# Editing a minibinder against a tail fiber assembly protein

The target is a tail fiber assembly protein from Enterobacteriaceae.

Target sequence: MYAYSNGSFYPFSLIEAYQGTKTWPDNYIEVDEAVFTEFSRIPPAGKMRGTGYDGMPVWVDIPPLSHEELIAEAGREKQRRIDEANDFINGKQWPGKAAMGRLTEVEKMQYNLWLDYLDNIGAVDTQLAPNIIWPILSSDVFV

Starting binder: MSERIRERIARRRRIRELERELFSALARLEPGPDEEPLTPEERAATIRAVKRLHRELNPLRAEDQ

A model of the two together, with the target as the first chain:
């Protein structure tokens, strides 16, 4: 059993742990495990958590203005990633080295990975915000 | 884009990030029959995380009203 209020779930099994914190909601409804399981998952495409007129959690459409704002944020993130990649590439002088035939085989491989990353970023459709899967440069695993 | 729009976008992004952490932590406190339960130390740490996440979320949601 959970207390549900304004997009948050508070398990009654933890009610004593909230004693003295004033975090437990003043106005809530009780919901069961099935309701928690449905509304604690990743939202369906184009949906966000909301609260119905009866106080129950519901999936609501992302408001048009809110979606426009998420698109704008995605556009800024896209440009930030492009700028970082170009700053790295230029800091390595790879474009100049490529033009002069001075890239090593390792440098050629790395430069191509960064160029693929740039191509993948450029292909990101910001209209899909907030459900965007950003390309990963192998810096976390390979570079 | 105005400064207020940027602030609202950042706030809603932060809310989504915190919700993902919160719901993951809550799910770990109620493991399914096929899942290993948390050790007492892990459970205590997870409860502390849930309380922190609610405390961070509440003011952000209030501002988004």
């Amino acid at each position: 059993m959970y207390a549900y209020s304004n997009g948050s779930f508070y398990p009654f099994s933890l009610i004593e742990a909230y004693q003295g914190t004033k975090t437990w909601p003043d106005n809530y409804i009780e919901v069961d495990e099935a309701v928690f399981t449905e509304f604690s998952r990743i939202p369906p495409a184009g949906k966000m958590r909301g609260t119905g007129y009866d106080g129950m959690p519901v999936w609501v459409d992302i408001p048009p203005l809110s979606h426009e704002e998420l698109i704008a944020e995605a556009g800024r993130e896209k440009q930030r990633r492009i700028d970082e990649a170009n700053d790295f590439i230029n800091g390595k002088q790879w474009p100049g080295k490529a033009a002069m035939g001075r890239l090593t085989e390792v440098e050629k491989m790395q430069y191509n990975l960064w160029l693929d990353y740039l191509d993948n970023i450029g292909a990101v459709d910001t209209q899909l915000a907030p459900n965007i899967i950003w390309p990963i440069l192998s810096s976390d695993v390979f570079v | 884009m105005s400064e207020r729009i940027r602030e609202r976008i950042a706030r809603r992004r932060r809310i989504r990030e915190l919700e993902r952490e919160l719901f993951s932590a809550l799910a770990r406190l109620e493991p399914g029959p096929d899942e290993e339960p948390l050790t007492p130390e892990e459970r205590a740490a997870t409860i502390r995380a849930v309380k922190r996440l609610h405390r961070e979320l509440n003011p952000l949601r209030a501002e988004d009203q």

All structures and effects on binding here are a prediction model's estimates, presumably sensible but not measured.

## 1. I9R+F23H

Both edits fall in the binder's first helix, where I9 rests against target E69 and F23 lies against target F9, S40 and R49. Computed binding goes down, so the starting design remains the incumbent, the best design so far and the base for the next mutant.

The mutant cannot be placed reliably on the target. A smaller, more polar histidine may cover target F9 less well than phenylalanine, but either edit could be responsible.

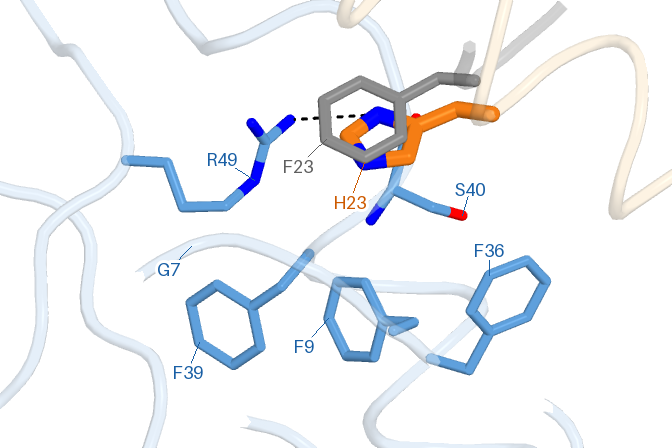
F23H near target F9, F36, S40 and R49, with the old side chain in gray, the new one in orange and target residues in blue. Here and below, any dashes link polar atoms that lie close in one sampled model; the discussion ignores those that don't recur across predictions.

## 2. L29R+I47K

Binder L29, in the first helix, grazes target L14, while I47, in the second, sits against it. The pair is predicted to be deleterious and is dropped.

No dependable arrangement of the complex emerges. Both edits bring a positive charge to an exposed leucine, which probably favors nonpolar neighbors.

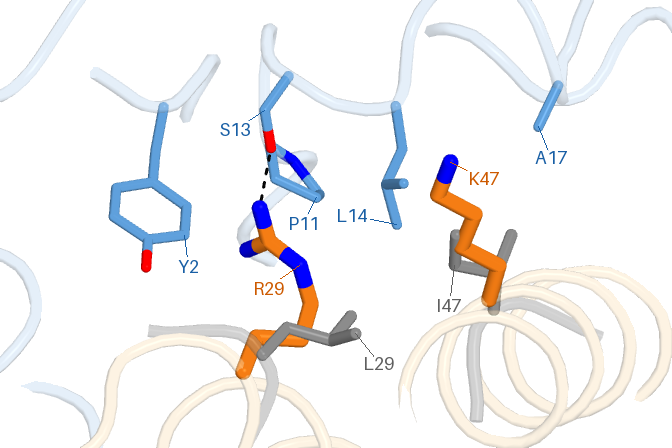
L29R+I47K beside target P11, S13, L14 and A17.

## 3. F23H+R61Q

The edit at F23, the binder's ring against target F9, now comes with one in the second helix. There R61 hydrogen bonds to target S8 and to the backbone of target N6 and G7. Predicted affinity is lower, and the incumbent stays.

The new contacts are uncertain. Glutamine lacks arginine's reach, but suspicion also falls on F23H, which has now lost with two different partners.

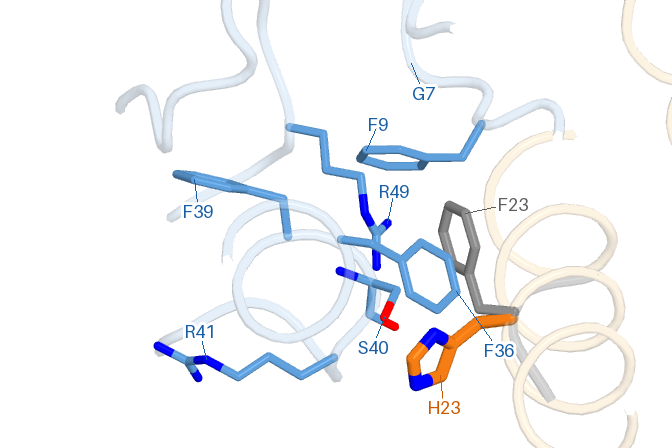
F23H laid onto the earlier design's pose, near target F9, F36, S40 and R49.

## 4. L26G+K51L

In the binder's first helix, L26 nestles against target P11 and F36. In the second, K51 lies along target A17 and Y18 and hydrogen bonds to the A17 backbone. This mutant is expected to be a weaker binder and is set aside.

Its position on the target is unresolved. Glycine removes a hydrophobic side chain and tends to destabilize helices, a plausible cause, although leucine also gives up the lysine's hydrogen bond.

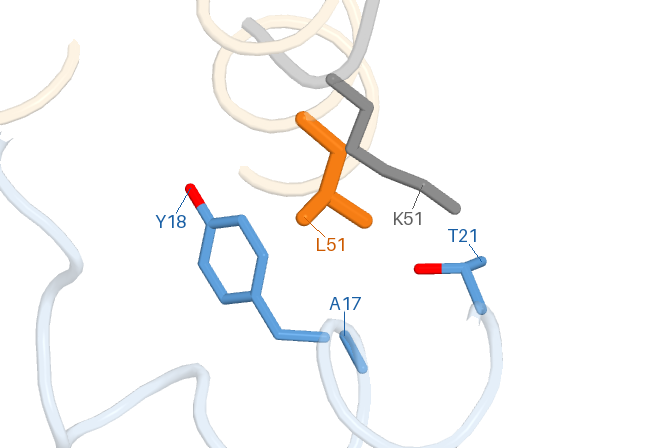
K51L beside target A17, Y18 and T21.

## 5. K51V+H54M

Binder K51, against target A17 and Y18, changes together with H54, one turn along. The histidine touches target Y10, Y18 and T23 and hydrogen bonds to target Y18 and the F9 backbone. The edits are expected to hurt, and neither is kept.

The predicted complex is too uncertain to read. Methionine cannot reproduce histidine's flat ring or hydrogen bonds, and valine is a modest helix former, so both may contribute.

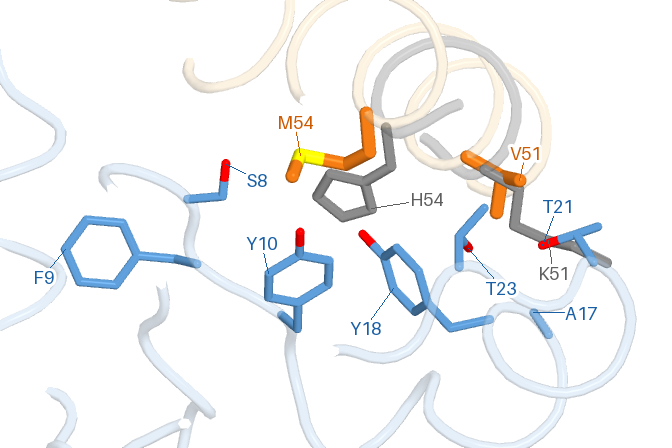
K51V+H54M among target F9, Y10, A17, Y18 and T23.

## 6. I9K+F23D

Lysine replaces binder I9, beside target E69, and aspartate replaces the F23 ring against target F9, S40 and R49. The combination is predicted to be neutral, leaving the incumbent in place.

D23 keeps contact with target S40 and forms a salt bridge to target R49, while K9 only brushes target E69. Elsewhere, binder E19 loses its bridge to target R49, K51 its contact with target Y18, and N58 its hydrogen bond to target Y10. The new charge pair may offset these losses, something a mostly uncharged histidine would struggle to do.

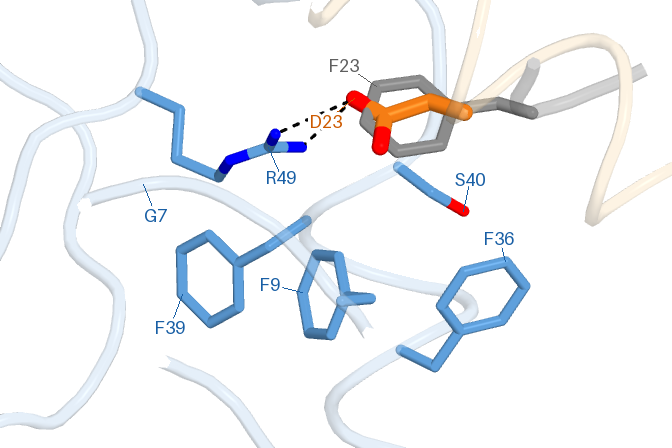
F23D near target F9, F36, S40 and R49.

## 7. R8M+R61V

Binder R8, early in the first helix, forms a salt bridge to target E69, and R61 hydrogen bonds with target N6, G7 and S8. Computed binding is about unchanged, so the incumbent keeps both arginines.

M8 leans on target E69, V61 scarcely reaches target N6, and binder H54 gains a hydrogen bond to target S8. Either the arginines add little, as is common for exposed polar contacts that compete with water, or the new interactions compensate.

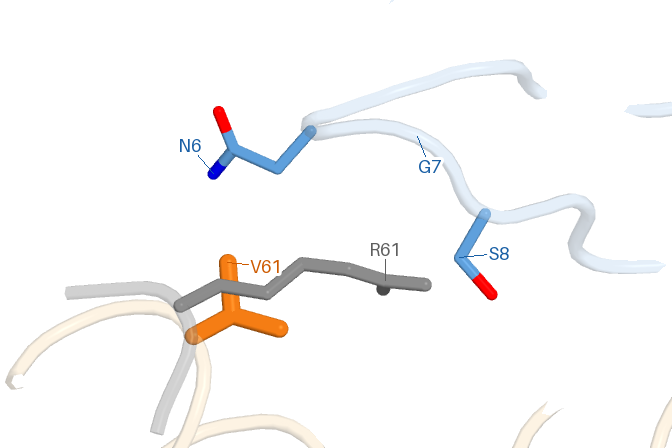
R61V beside target N6, G7 and S8.

## 8. I9K+V50W

Binder I9 contacts target E69, while V50, in the second helix, just reaches target Y18. Predicted affinity falls, and the mutant is discarded.

No trustworthy placement is found. Because I9K appeared in a neutral mutant, tryptophan is the likelier cause: its double ring may be too large for the space beside target Y18.

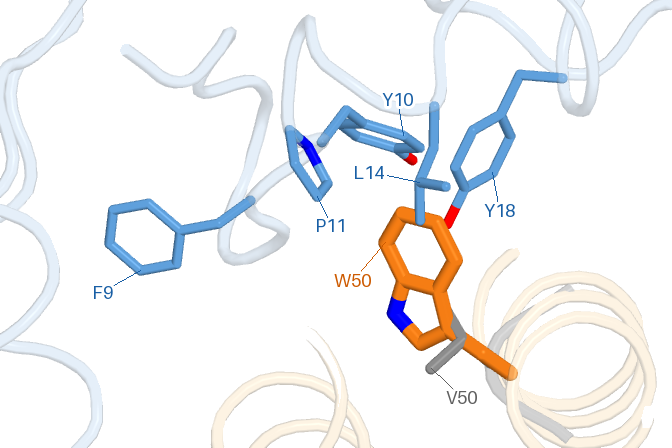
V50W among target Y10, P11, L14 and Y18.

## 9. F23H+E63F

Binder F23 touches target F9, S40 and R49, whereas E63, near the end of the second helix, has no lasting partner on the target. The result is expected to be a weaker binder, and the incumbent holds.

Again the binding geometry is unclear. All three mutants carrying F23H have lost, suggesting that histidine offers neither phenylalanine's hydrophobic packing nor aspartate's charge pairing, though none tests it alone.

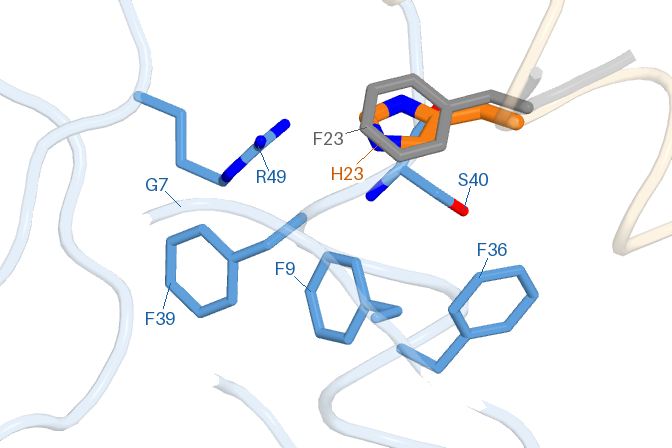
F23H with target F9, F36, S40 and R49.

## 10. L26F+K51I

Binder L26 sits on target P11 and F36, and K51 runs past target Y18 and A17, hydrogen bonding to the latter's backbone. Computed binding goes up sharply, and this mutant becomes the incumbent.

F26 retains target P11 and F36 and also reaches target Y2 and F9, while I51 settles against target Y18 and T21. Other binder residues adjust: F23 trades target R49 for F36, L29 closes on target L14, and V50 on target Y18. Binder H54 loses contact with target T23 and its bond to the F9 backbone.

A larger ring in an aromatic patch and a branched hydrocarbon beside a tyrosine probably bury more nonpolar surface, outweighing the lost hydrogen bonds. The two edits' shares cannot be separated.

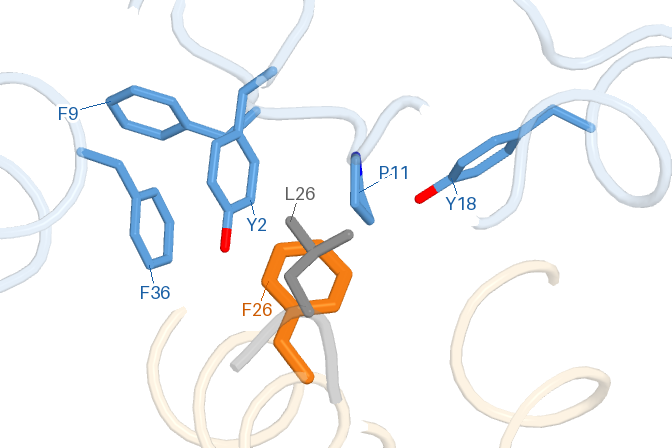
L26F among target Y2, F9, P11 and F36.

## 11. I9R+H54N

In the new incumbent, binder I9 rests on target E73, and H54 lies against target Y10 and Y18, hydrogen bonding to Y18. These edits are predicted to be deleterious and are not carried forward.

R9 ends up near target R76, where like charges may repel. N54 makes only a glancing contact with target Y10, so poorer packing against the tyrosines is another possible cost.

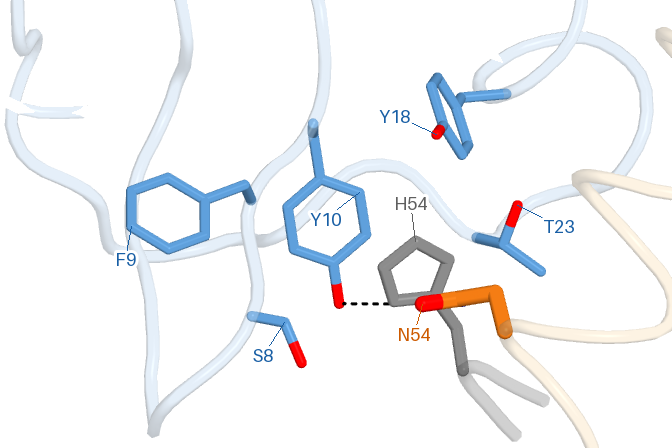
H54N near target F9, Y10, Y18 and T23.

## 12. I5D+L57I

Neither I5, early in the binder's first helix, nor L57, in its second, touches the target consistently in the incumbent. Predicted affinity is higher, and both edits join L26F+K51I in a new incumbent.

D5 contacts target E69 and lies near the negative charges of both that residue and target E68. I57 skims target S8. These contacts do not explain the gain, since neighboring acids would normally repel.

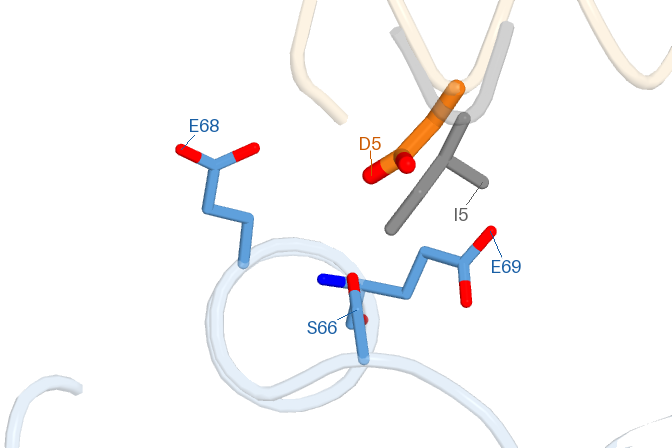
I5D near target S66, E68 and E69, with the old binder laid onto the new pose.

## 13. R16G+V50M

Binder R16, midway along the first helix, has no stable target contact, while V50 now presses on target Y18. Computed binding drops steeply, and both edits are rejected.

M50 meets target P11 and L14 instead of Y18. In the first helix, binder F23 shifts from target F36 back to R49, I9 replaces D5 against target E69, and R13 approaches the like charge of target R76. The longer methionine may disturb the fit, glycine may loosen the helix, or both.

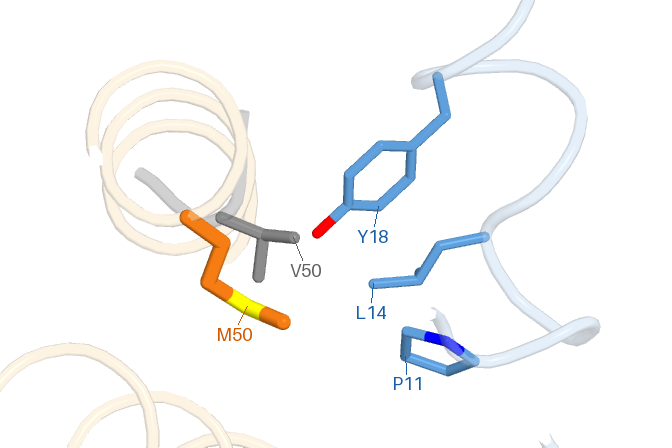
V50M beside target P11, L14 and Y18.

## 14. R20Q+H54N

R20, in the binder's first helix, makes no persistent contact, whereas H54 engages target Y10 and Y18. The change is expected to hurt, so the incumbent stands.

Q20 finds no partner either. N54 still touches target Y18 but loses the hydrogen bond and the contact with target Y10, making it the more likely cause.

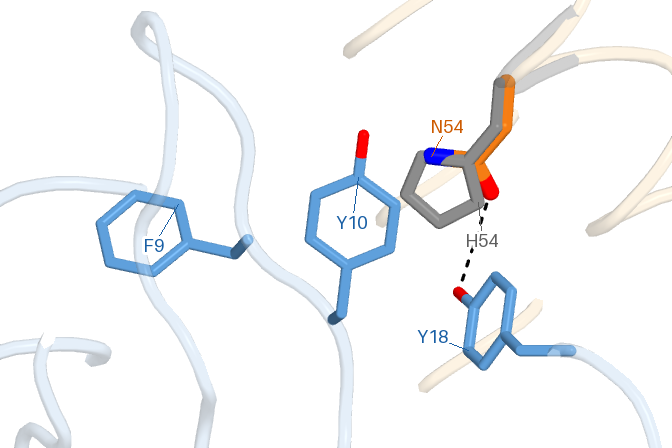
H54N near target F9, Y10 and Y18, with the old binder laid onto the new pose.

## 15. H54N+R61Y

Binder H54 sits against target Y10 and Y18. R61 now touches target G7 and hydrogen bonds to its backbone, close to the positive target R49. Predicted affinity is much lower, and the mutant is dropped.

Yet N54 keeps both tyrosine contacts and the hydrogen bond, while Y61 preserves the interactions with target G7 and adds a hydrogen bond to target R49. Nothing in these contacts accounts for so large a loss.

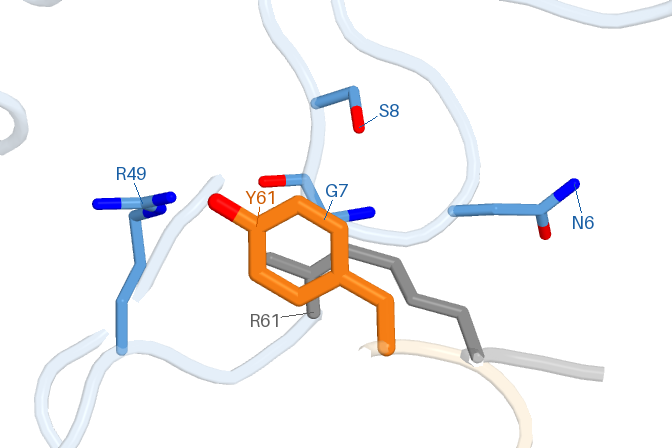
R61Y with target N6, G7, S8 and R49.

## 16. I9R+H54N

This pair returns on the current incumbent, where binder I9 has no regular target contact and H54 still meets target Y10 and Y18. Computed binding again goes down, and nothing is kept.

R9 does not engage the target, N54 retains only its packing against target Y18, and binder E30 comes near the like-charged target E33. With no visible repulsion at R9 this time, the evidence points more toward H54N.

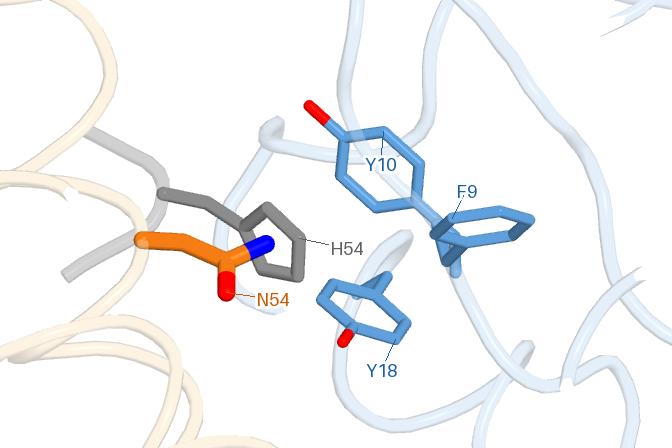
H54N beside target F9, Y10 and Y18.

## 17. I51K+R55A

Binder I51, against target Y18 and T21, reverts to lysine. One turn along, alanine replaces R55, which touches target T23 and hydrogen bonds to the backbone of target T21. The mutant is expected to be a far weaker binder, and the incumbent is retained.

K51 regains its bond to the backbone of target A17 and touches target A17 and T21, but not Y18. A55 has no steady partner. Both the reduced cover on the tyrosine and the loss of arginine's contacts could contribute.

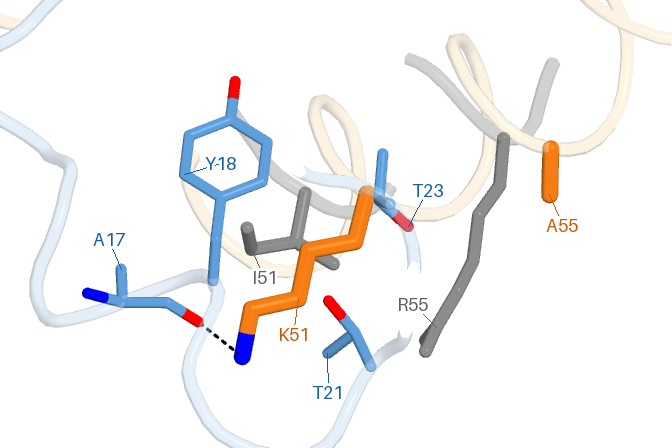
I51K+R55A near target A17, Y18, T21 and T23.

## The final design

The best design overall is mutant 12, which carries I5D+L26F+K51I+L57I. Its predicted affinity is far higher than that of the starting binder, and its interface is modelled with confidence.

Final binder: MSERDRERIARRRRIRELERELFSAFARLEPGPDEEPLTPEERAATIRAVIRLHREINPLRAEDQ

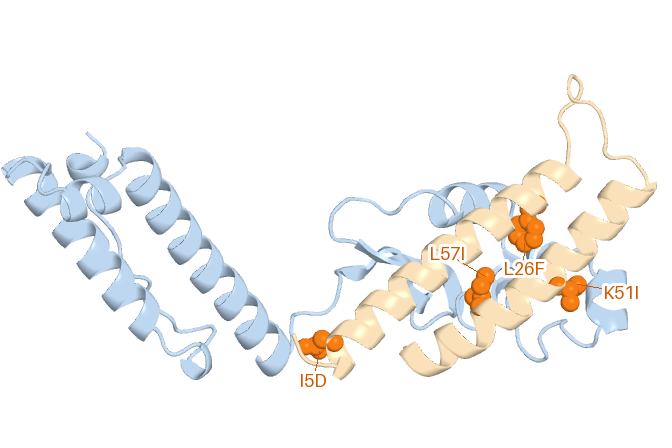
The whole final complex, with the target in pale blue, the binder in pale orange and the side chains changed by I5D+L26F+K51I+L57I as orange spheres.

## What this target wants from a binder

The predictions favor nonpolar cover over two neighboring patches. On the first, binder F23 and F26 lay aromatic rings against target Y2, F9, P11 and F36. On the second, aliphatic side chains fit: binder L29 and I47 meet target L14, while V50 and I51 meet target Y18. The largest predicted gain comes from introducing F26 and I51 together.

Among polar residues, the predictions favor keeping binder H54, whose ring packs against target Y10 and Y18 and hydrogen bonds to Y18. Every mutant replacing it loses, although always with a second edit. Around it, binder R55 and N58 hydrogen bond to the target's T21 backbone and Y10, and farther off E19 pairs with target R49. Binder positions 8 and 61 appear more tolerant, accepting methionine and valine together, and aspartate at 23 is tolerated alongside I9K. Binder D5 and I57 are favored as a pair, for unclear reasons.

With the caveat that all edits come in pairs, the predictions argue against positive charges beside target L14, glycine within the binder's first helix, histidine at binder position 23 and larger side chains at binder position 50.